Fitting an antibody to a DUF5405 protein

A protein surface made of strands and loops, with charged, polar and nonpolar side chains close together, poses a problem of balance. A binder gains by shielding nonpolar groups from water, but pays for every polar group that it buries without a partner. Here the surface belongs to a DUF5405 domain-containing protein, and the binder is an antibody Fv.

Target sequence: MKIEIGNKYLLTADQFQYIVREKKLIKDGKNAGTETLALVGYYPKISQAIDALIHLDVRLADVQSLQAMAQHINRISLQCEKAFEDFAK

Starting antibody: VH: QVQLLESGAELARPGASVKLSCKASGYTYPFESIQWVRQRPGQGLEWIGAILIEDGDTRYSQKFKGKATLTADTSSSTASMQLSSLASEDSAVYYCARSEGVLGYWGQGTSVTVSS VL: DIQMTQSPSSLSASLGGKVTITCKANQDINDELAWYQHKPGKGPRLLIYYLKYHQSGISSRFSGSGSGRDYSFSISNLEPEDAATYYCLQYYGYQSTFGGGTKLEIK

The predicted pose of the binder on its target:
């Protein structure tokens, strides 16, 4: 399983569990322009992986009100839904 | 830097068993697995199997079912592989690797020699 | 088990040149493929995984591409240290499978 969620996240699975990773672009130095992955976590269930992804994305978004946070949670949740619909095609 | 501490080289007779160990230093994530790979002289890499240290759950290549047995000790972050009924075809370098969904960190290899 | 056919089995190239290695799976593996460098006396080294992503510290001279069953790996601007055997690994299935390997010599 390899599912791209928006332009920031990659959801994969190994033989045992689901893995969430954040996409990184190297901006400087002789390796500039390469893409790498930063590990976010391992999750036995896909729902736990999606929850962790949503919480991470909300935390990084630097939202300043409960209303803005709720709108951001809704946005990332829709991106996850679309990623799974695209994967199932 | 993550390191894998592997047990030393083994010399065995046909029909015997050996047990190789692999200890992960700097282990930081629950549910990481240790995977095992071998290379026979003049041959490519062969995937043997994987074990999740947390609960001992295993996966095996079909070729190595009955040959390899993987175990783990969660308290010491150590995985072990027992190779049974050794034959000359089992003479190889055996690697352990730490998996974060892909085999990103590898040991230097343990030589097993089966003398006839 | 998923079978991986890697070609060529050996390759010779000049410093500063470019080489391309291929792996073909016997079924779709959804880009779940990695490329490794292996030198005698050392453990294998992960270069690229999930098709195109670099392991930390791996040079932009290494690249991966492909889809479905057909995958390619390239090394540009060859350096003496690139002499090694290279392997693809699929990890789409419950059992992983290596390709047969490609020995690269630098002239």
């Amino acid at each position: 399983m390899k599912i791209e969620i928006g332009n920031k996240y990659l959801l994969t699975a190994d033989q045992f569990q689901y893995i969430v990773r954040e996409k990184k672009l190297i901006k400087d130095g002789k390796n500039a322009g390469t893409e790498t992955l930063a590990l976010v976590g391992y999750y036995p269930k896909i729902s736990q992986a999606i929850d962790a992804l949503i919480h991470l994305d909300v935390r990084l978004a630097d939202v300043q009100s409960l209303q803005a946070m709720a709108q951001h949670i809704n946005r990332i949740s829709l991106q996850c839904e679309k990623a799974f619909e695209d994967f199932a095609k | 830097q993550v390191q894998l501490l592997e047990s030393g080289a083994e010399l065995a007779r046909p029909g015997a068993s050996v047990k190789l160990s692999c200890k992960a230093s700097g282990y930081t994530y629950p549910f990481e697995s240790i995977q095992w790979v071998r290379q026979r002289p003049g041959q490519g890499l062969e995937w043997i199997g994987a074990i999740l240290i947390e609960d001992g759950d295993t996966r095996y290549s079909q070729k190595f079912k009955g040959k390899a047995t993987l175990t783990a000790d969660t308290s010491s972050s150590t995985a072990s592989m027992q190779l049974s009924s050794l034959a000359s075809e089992d003479s190889a370098v055996y690697y352990c690797a730490r998996s974060e969904g892909v085999l990103g960190y590898w040991g230097q290899g343990t030589s097993v020699t089966v003398s006839s | 088990d998923i079978q991986m056919t890697q070609s060529p089995s050996s390759l010779s190239a000049s410093l500063g040149g470019k080489v391309t290695i291929t792996c073909k799976a016997n079924q779709d593996i959804n880009d779940e493929l990695a490329w490794y460098q292996h030198k005698p006396g050392k453990g294998p080294r992960l270069l690229i995984y999930y098709l195109k992503y670099h392991q930390s510290g791996i040079s932009s001279r290494f690249s991966g591409s492909g889809s479905g069953r057909d995958y390619s790996f390239s090394i540009s601007n060859l350096e003496p240290e690139d002499a090694a055997t290279y392997y693809c690994l699929q990890y789409y299935g419950y059992q992983s499978t290596f390709g047969g390997g490609t020995k690269l010599e630098i002239k």

All structures and binding outcomes here are computational estimates, and none has been measured. HC and LC mark the antibody's heavy and light chains, each numbered sequentially rather than by an antibody scheme. Every mutant is made from, and compared with, the working design, meaning the best so far. Initially this is the starting antibody, which cannot be placed reliably on the target.

The first mutant has phenylalanine in place of HC Leu52 in CDR-H2, arginine in place of LC Tyr49 in the framework, and tryptophan in place of LC Tyr50 in CDR-L2. It is predicted to bind more weakly and is discarded. The edits add bulk and positive charge, but without a dependable complex the loss cannot be traced to contacts.

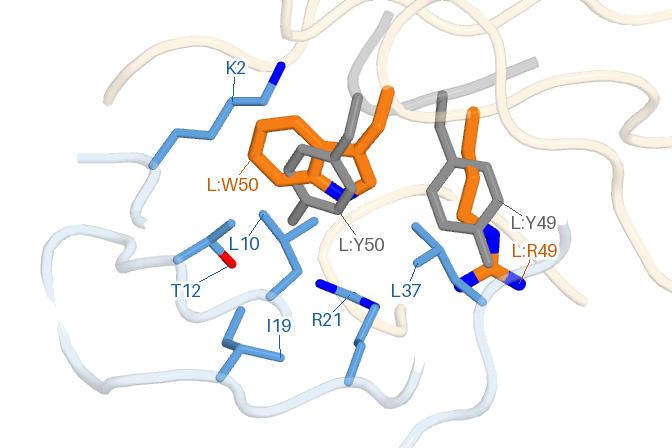
LC Trp50 and LC Arg49 with target Lys2, Thr12, Arg21 and Leu37, with old side chains in gray, new ones in orange and target residues in blue. Throughout, dashed lines are the polar contacts of just the one model drawn; only those that persist from model to model count as bonds in the text.

With glutamate in place of HC Asp57 in CDR-H2 and alanine in place of HC Gly101 in CDR-H3, predicted binding is about the same. Each edit adds only one carbon, the antibody's placement remains uncertain, and neither is kept.

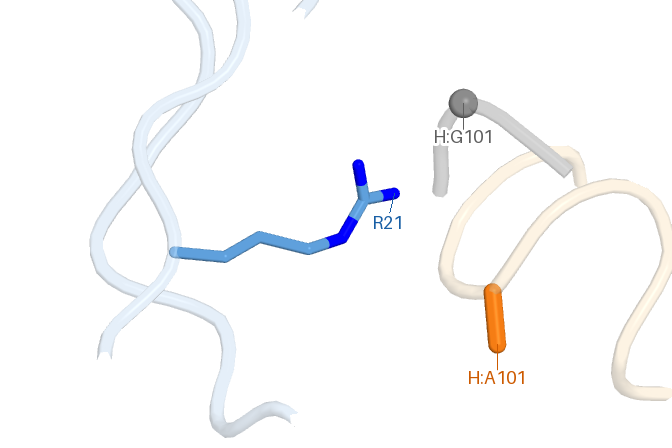
Alanine in place of HC Gly101 with target Arg21, the old binder overlaid on the new pose.

A mutant with tyrosine in place of both HC Arg59 in CDR-H2 and LC His54 in CDR-L2 is predicted to bind more weakly. It loses a positive charge and gains phenol rings, but no trustworthy contacts show which matters. The working design stands.

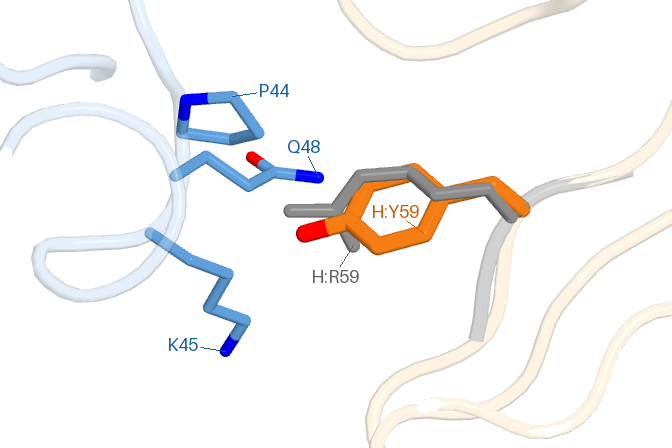
Tyrosine in place of HC Arg59 with target Pro44, Lys45 and Gln48, the old binder overlaid on the new pose.

Histidine in place of LC Tyr94 in CDR-L3 leaves predicted binding essentially unchanged. The smaller, more polar ring does not settle the antibody into a clear orientation, so tyrosine stays.

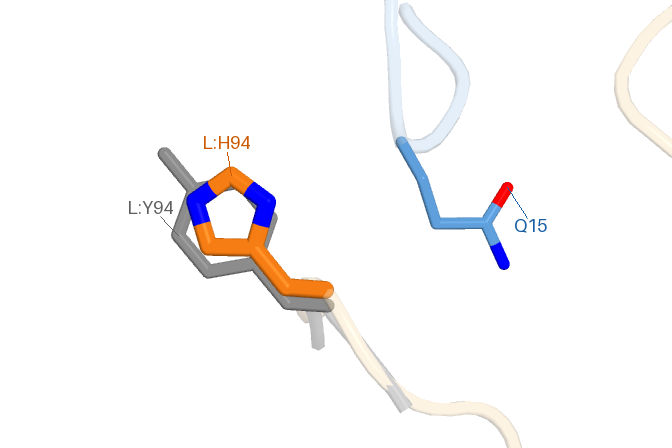
Histidine in place of LC Tyr94, shown with target Gln15.

With histidine in place of HC Tyr29 in CDR-H1, the antibody is predicted to bind about as tightly as before. The complex is still too uncertain to interpret, and the edit is not adopted.

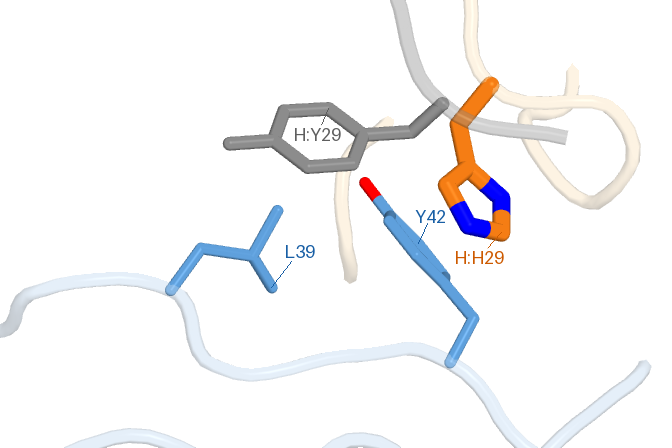
Histidine in place of HC Tyr29, shown with target Leu39 and Tyr42.

The next mutant has asparagine in place of HC Pro30 and methionine in place of HC Ser33, both in CDR-H1. It is predicted to bind more weakly and is dropped. Losing proline may loosen the loop, or methionine may be too long, but there is no reliable structure against which to check either idea.

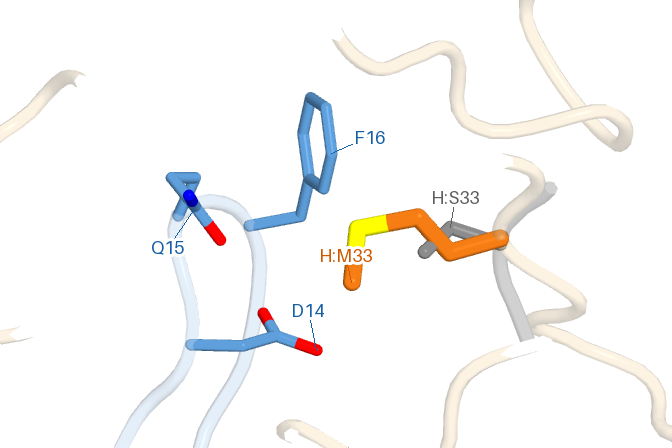
Methionine in place of HC Ser33, shown with target Asp14, Gln15 and Phe16.

Now take valine in place of HC Ser33, along with aspartate in place of LC Gly93 and phenylalanine in place of LC Tyr94 in CDR-L3. This mutant is predicted to bind more tightly and becomes the working design. A credible complex emerges, in which HC Val33 lies against target Phe16, and LC Phe94 covers target Ala13, Asp14 and Gln15. LC Asp93 makes no consistent contact. Valine and phenylalanine both lack the hydroxyl of their predecessors, which plausibly makes them cheaper to bury against this turn of the target. Because the edits arrive together, none can be credited alone.

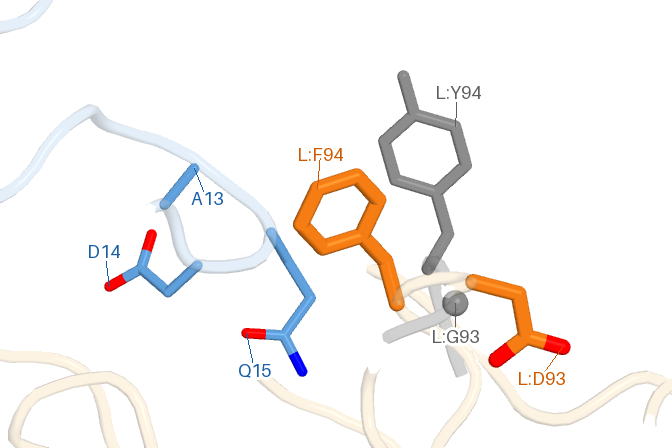
LC Phe94 and LC Asp93, shown with target Ala13, Asp14 and Gln15.

With tryptophan in place of HC Phe31 in CDR-H1, LC Tyr49 in the framework and LC Tyr53 in CDR-L2, the antibody is predicted to bind far more weakly. In the working design, HC Phe31 touches target Gln17 and Pro44, and its backbone hydrogen-bonds to that glutamine. LC Tyr49 meets target Leu37, while LC Tyr53 lies across target Lys23, Glu35, Thr36 and Leu37. The mutant loses any well-defined placement, suggesting that at least one site cannot accommodate the larger indole ring. It is rejected.

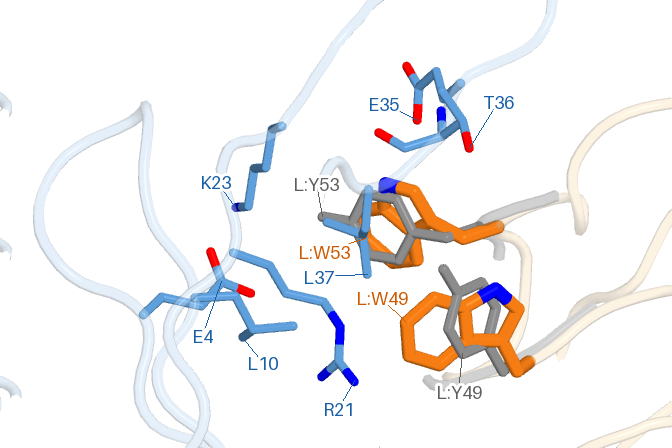
LC Trp53 and LC Trp49, shown with target residues including Lys23, Glu35, Thr36 and Leu37.

Another mutant puts tyrosine in place of HC Phe31, with glutamine in place of LC Glu32 and isoleucine in place of LC Leu33 in CDR-L1. It is predicted to bind more weakly and is set aside. LC Glu32 ordinarily rests against target Met1 and Lys2 and hydrogen-bonds to the methionine's backbone, whereas LC Leu33 has no regular target partner. Neutral glutamine may make that bond less well, or the added hydroxyl at HC position 31 may be costly to bury. The mutant's complex is too uncertain to decide.

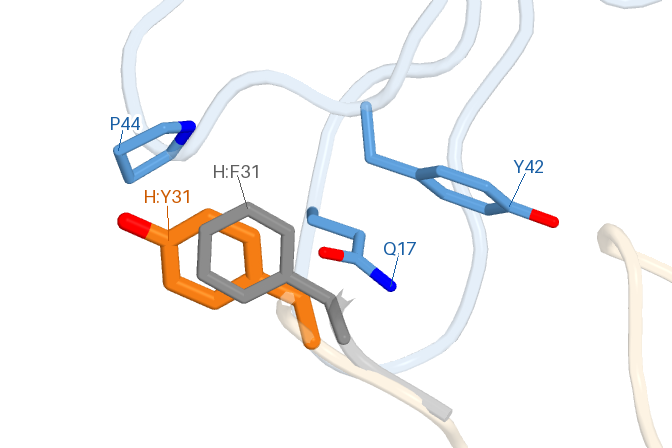
Tyrosine in place of HC Phe31, shown with target Gln17, Tyr42 and Pro44.

Tryptophan in place of HC Gly101, together with histidine in place of LC Lys52 in CDR-L2, gives a mutant predicted to bind more weakly. The glycine just grazes target Asp14, Ile19 and Arg21, and the lysine forms a salt bridge with target Glu35. Tryptophan may crowd the strands, and mostly neutral histidine is a poor substitute in an ion pair. Either could explain why the mutant has no clear placement, and neither is kept.

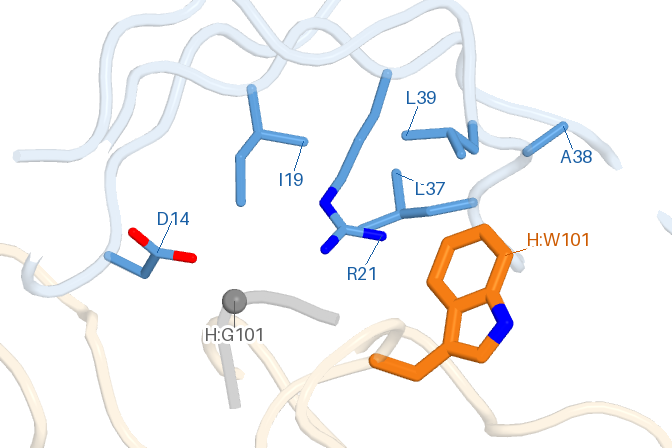
HC Trp101 with target residues including Asp14, Ile19, Arg21 and Leu37, the mutant overlaid on the earlier pose.

With lysine in place of HC Leu52, the antibody is predicted to bind more tightly, and the edit joins the working design. Lysine lies against target Phe16, as leucine does before it. Its methylene chain can cover a ring while its charged tip stays in water, which may suit a partly exposed position. The contacts do not really explain the gain, however: no new bond appears, and LC Tyr50 loses its hydrogen bond to target Thr12.

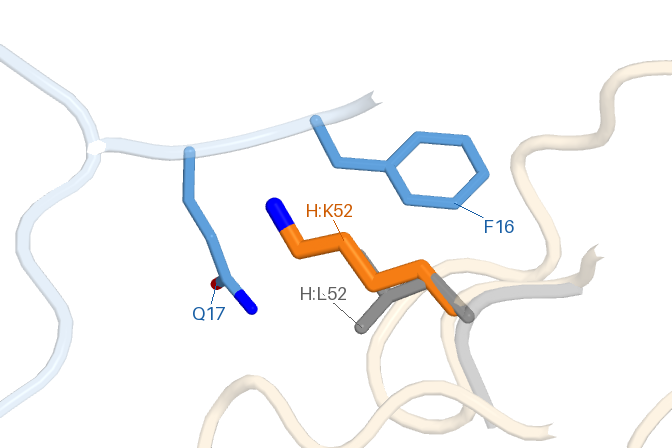
Lysine in place of HC Leu52, shown with target Phe16 and Gln17.

Next come leucine in place of HC Glu32 in CDR-H1, serine in place of HC Lys52, and proline in place of HC Leu103 in CDR-H3. The mutant is predicted to bind far more weakly and is discarded. Serine still touches target Phe16, though it has less surface to offer, and the other two positions lack stable target contacts before and after. The bond from LC Tyr50 to target Thr12 returns, but hydrogen bonds vanish between the HC Phe31 backbone and target Gln17, and between LC Asn30 and the backbone of target Lys2. Such scattered changes suggest a shifted fit, perhaps from the shorter serine or from proline reshaping its loop.

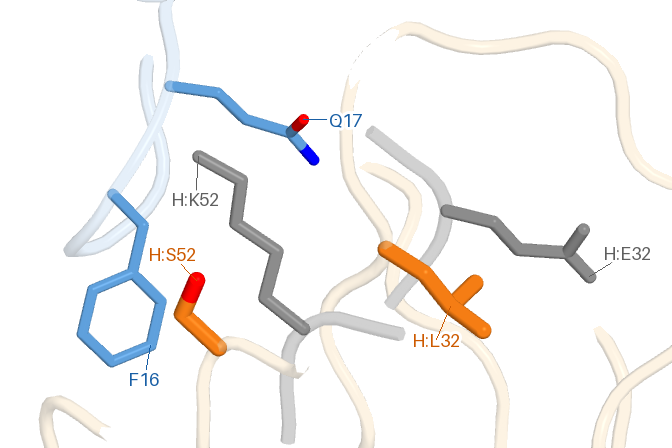
HC Ser52 and HC Leu32, shown with target Phe16 and Gln17.

A mutant with arginine in place of HC Ser99 and tyrosine in place of HC Gly101 in CDR-H3, plus phenylalanine in place of LC Tyr49, is predicted to bind far more weakly. The original serine only brushes target Tyr42, the glycine skims target Asp14, Ile19 and Arg21, and LC Tyr49 leans on target Leu37. The mutant cannot be positioned reliably and is rejected. Both mutants with a large ring at HC position 101 fare poorly, which hints at limited room, although neither isolates that edit.

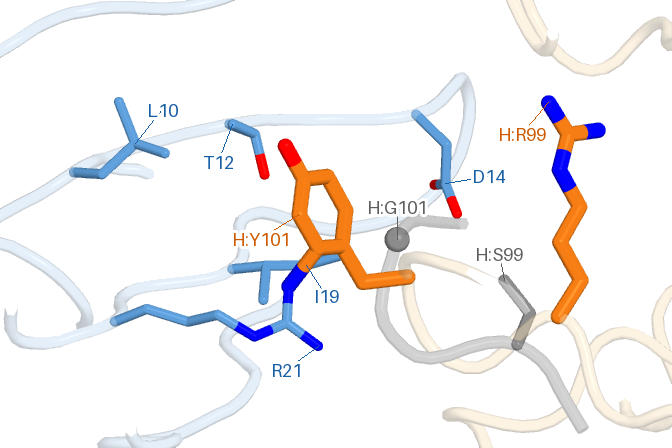
HC Tyr101 and HC Arg99, shown with target Leu10, Thr12, Asp14, Ile19 and Arg21.

Histidine in place of HC Arg59 makes little difference to predicted binding. Both side chains lie against target Gln15 and Phe16, so arginine's charge seems dispensable for this contact. Elsewhere, HC Phe31 loses its packing against target Gln17. The working design retains arginine.

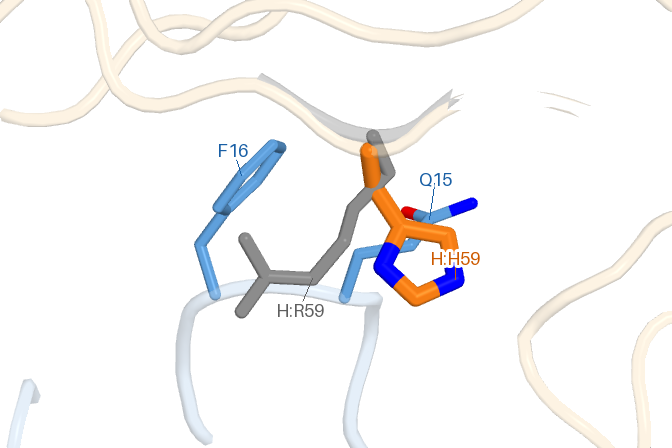
Histidine in place of HC Arg59, shown with target Gln15 and Phe16.

With histidine in place of HC Tyr29 and asparagine in place of HC Asp55 in CDR-H2, the antibody is predicted to bind more tightly. Both edits are carried forward. Tyrosine touches target Leu39 and Tyr42, histidine keeps only the latter, and neither residue at HC position 55 engages the target steadily. However, HC Lys52 gains a hydrogen bond to target Gln17. Removing a nearby negative charge may free the lysine to reach across the interface. This remains an inference, since the histidine's earlier lack of effect comes from a different background and the asparagine is never tested alone.

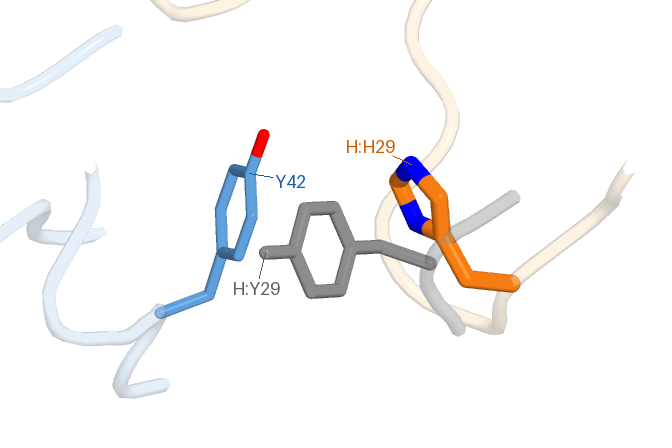
Histidine in place of HC Tyr29 with target Tyr42, the old binder overlaid on the new pose.

Alanine in place of HC Gly104 in CDR-H3 and leucine in place of LC Ser96 in CDR-L3 leave predicted binding much as it is. Neither original residue has a lasting target contact, nor does the alanine. Leucine just reaches target Gln15, and LC Tyr49 gains a hydrogen bond to the backbone of target Leu37. A new bond may merely repay the cost of displacing water. The edits are not retained.

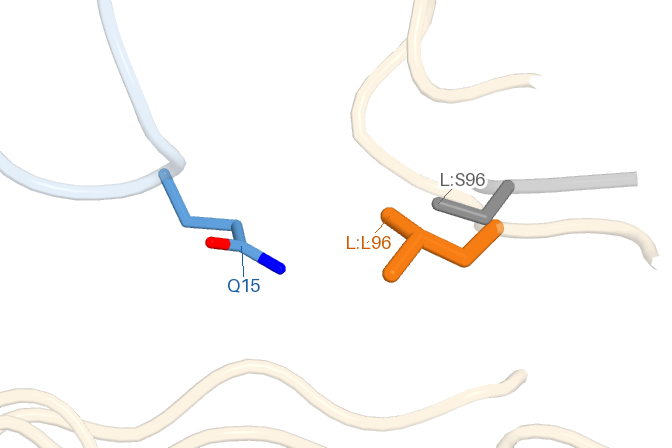
Leucine in place of LC Ser96, shown with target Gln15.

A mutant with phenylalanine in place of LC Tyr53 is predicted to bind about as tightly as the working design. Either ring spans target Lys23, Glu35, Thr36 and Leu37, implying that the hydroxyl contributes little. Tyrosine remains.

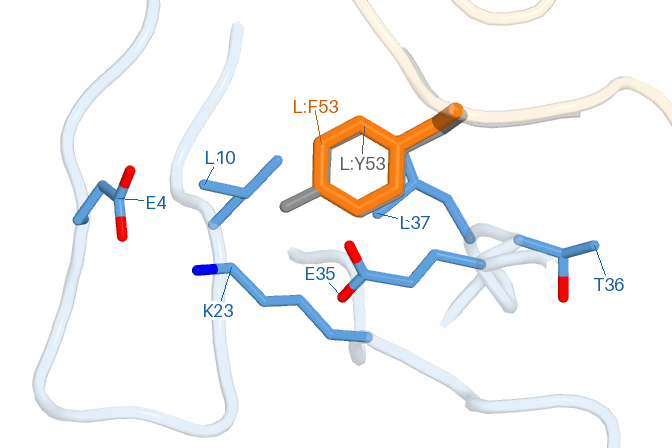
Phenylalanine in place of LC Tyr53, shown with target residues including Lys23, Glu35, Thr36 and Leu37.

With leucine in place of HC Glu32 and phenylalanine in place of LC Tyr91 in CDR-L3, predicted binding is roughly unchanged, and neither edit is kept. Neither position holds a target contact before or after. The apparent tolerance of HC Leu32 suggests that the large loss in the earlier mutant containing it owes more to HC Ser52, HC Pro103 or both.

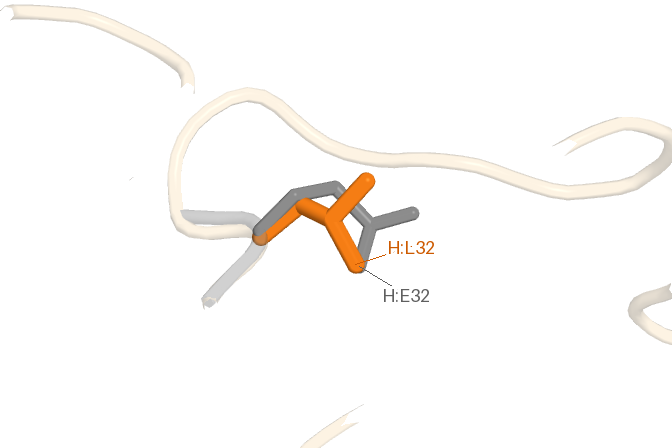
Leucine in place of HC Glu32, the old binder overlaid on the new pose, with no target residue near enough to draw.

The best design therefore carries HC His29, Val33, Lys52 and Asn55, with LC Asp93 and Phe94. It is predicted to bind far more tightly than the starting antibody, and its interface is modelled with moderate confidence.

Final antibody: VH: QVQLLESGAELARPGASVKLSCKASGYTHPFEVIQWVRQRPGQGLEWIGAIKIENGDTRYSQKFKGKATLTADTSSSTASMQLSSLASEDSAVYYCARSEGVLGYWGQGTSVTVSS VL: DIQMTQSPSSLSASLGGKVTITCKANQDINDELAWYQHKPGKGPRLLIYYLKYHQSGISSRFSGSGSGRDYSFSISNLEPEDAATYYCLQYYDFQSTFGGGTKLEIK

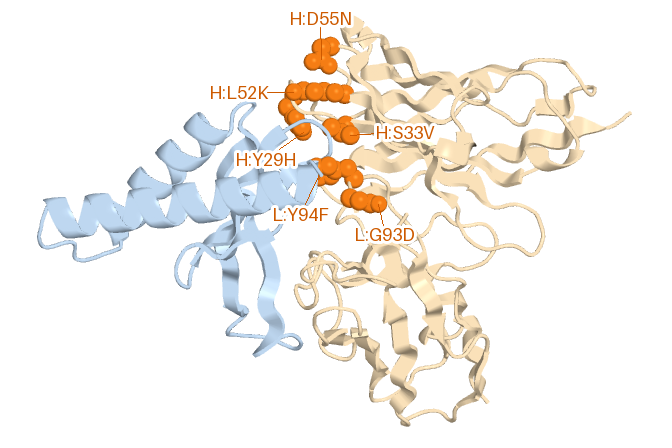
The whole final complex, with the target pale blue, the antibody pale orange and side chains that differ from the start as orange spheres.

The predictions favor a binder that encloses the target's turn from Ala13 to Gln17. Compact, nonpolar HC Val33 sits against target Phe16, and a plain aromatic ring at LC position 94 covers the preceding residues. HC Lys52 supplies both a long chain for packing and a donor for target Gln17, while HC Gln35 hydrogen-bonds to target Gln15. Rings at HC positions 29 and 31 meet target Tyr42.

Across the rest of the site, the favored design matches charges, pairing LC Asp31 with target Lys2 and LC Lys52 with target Glu35. Polar LC Asn30 and LC Glu32 bond to the target's amino-terminal backbone, and single rings at LC positions 49, 50 and 53 cover its strands, with tyrosine or phenylalanine serving at 53. On the less certain evidence of combined edits, the predictions argue against enlarging the contact rings to tryptophan, adding bulk at HC positions 99 and 101, shortening HC Lys52, placing proline at HC position 103, or removing the charge from LC Glu32 or LC Lys52.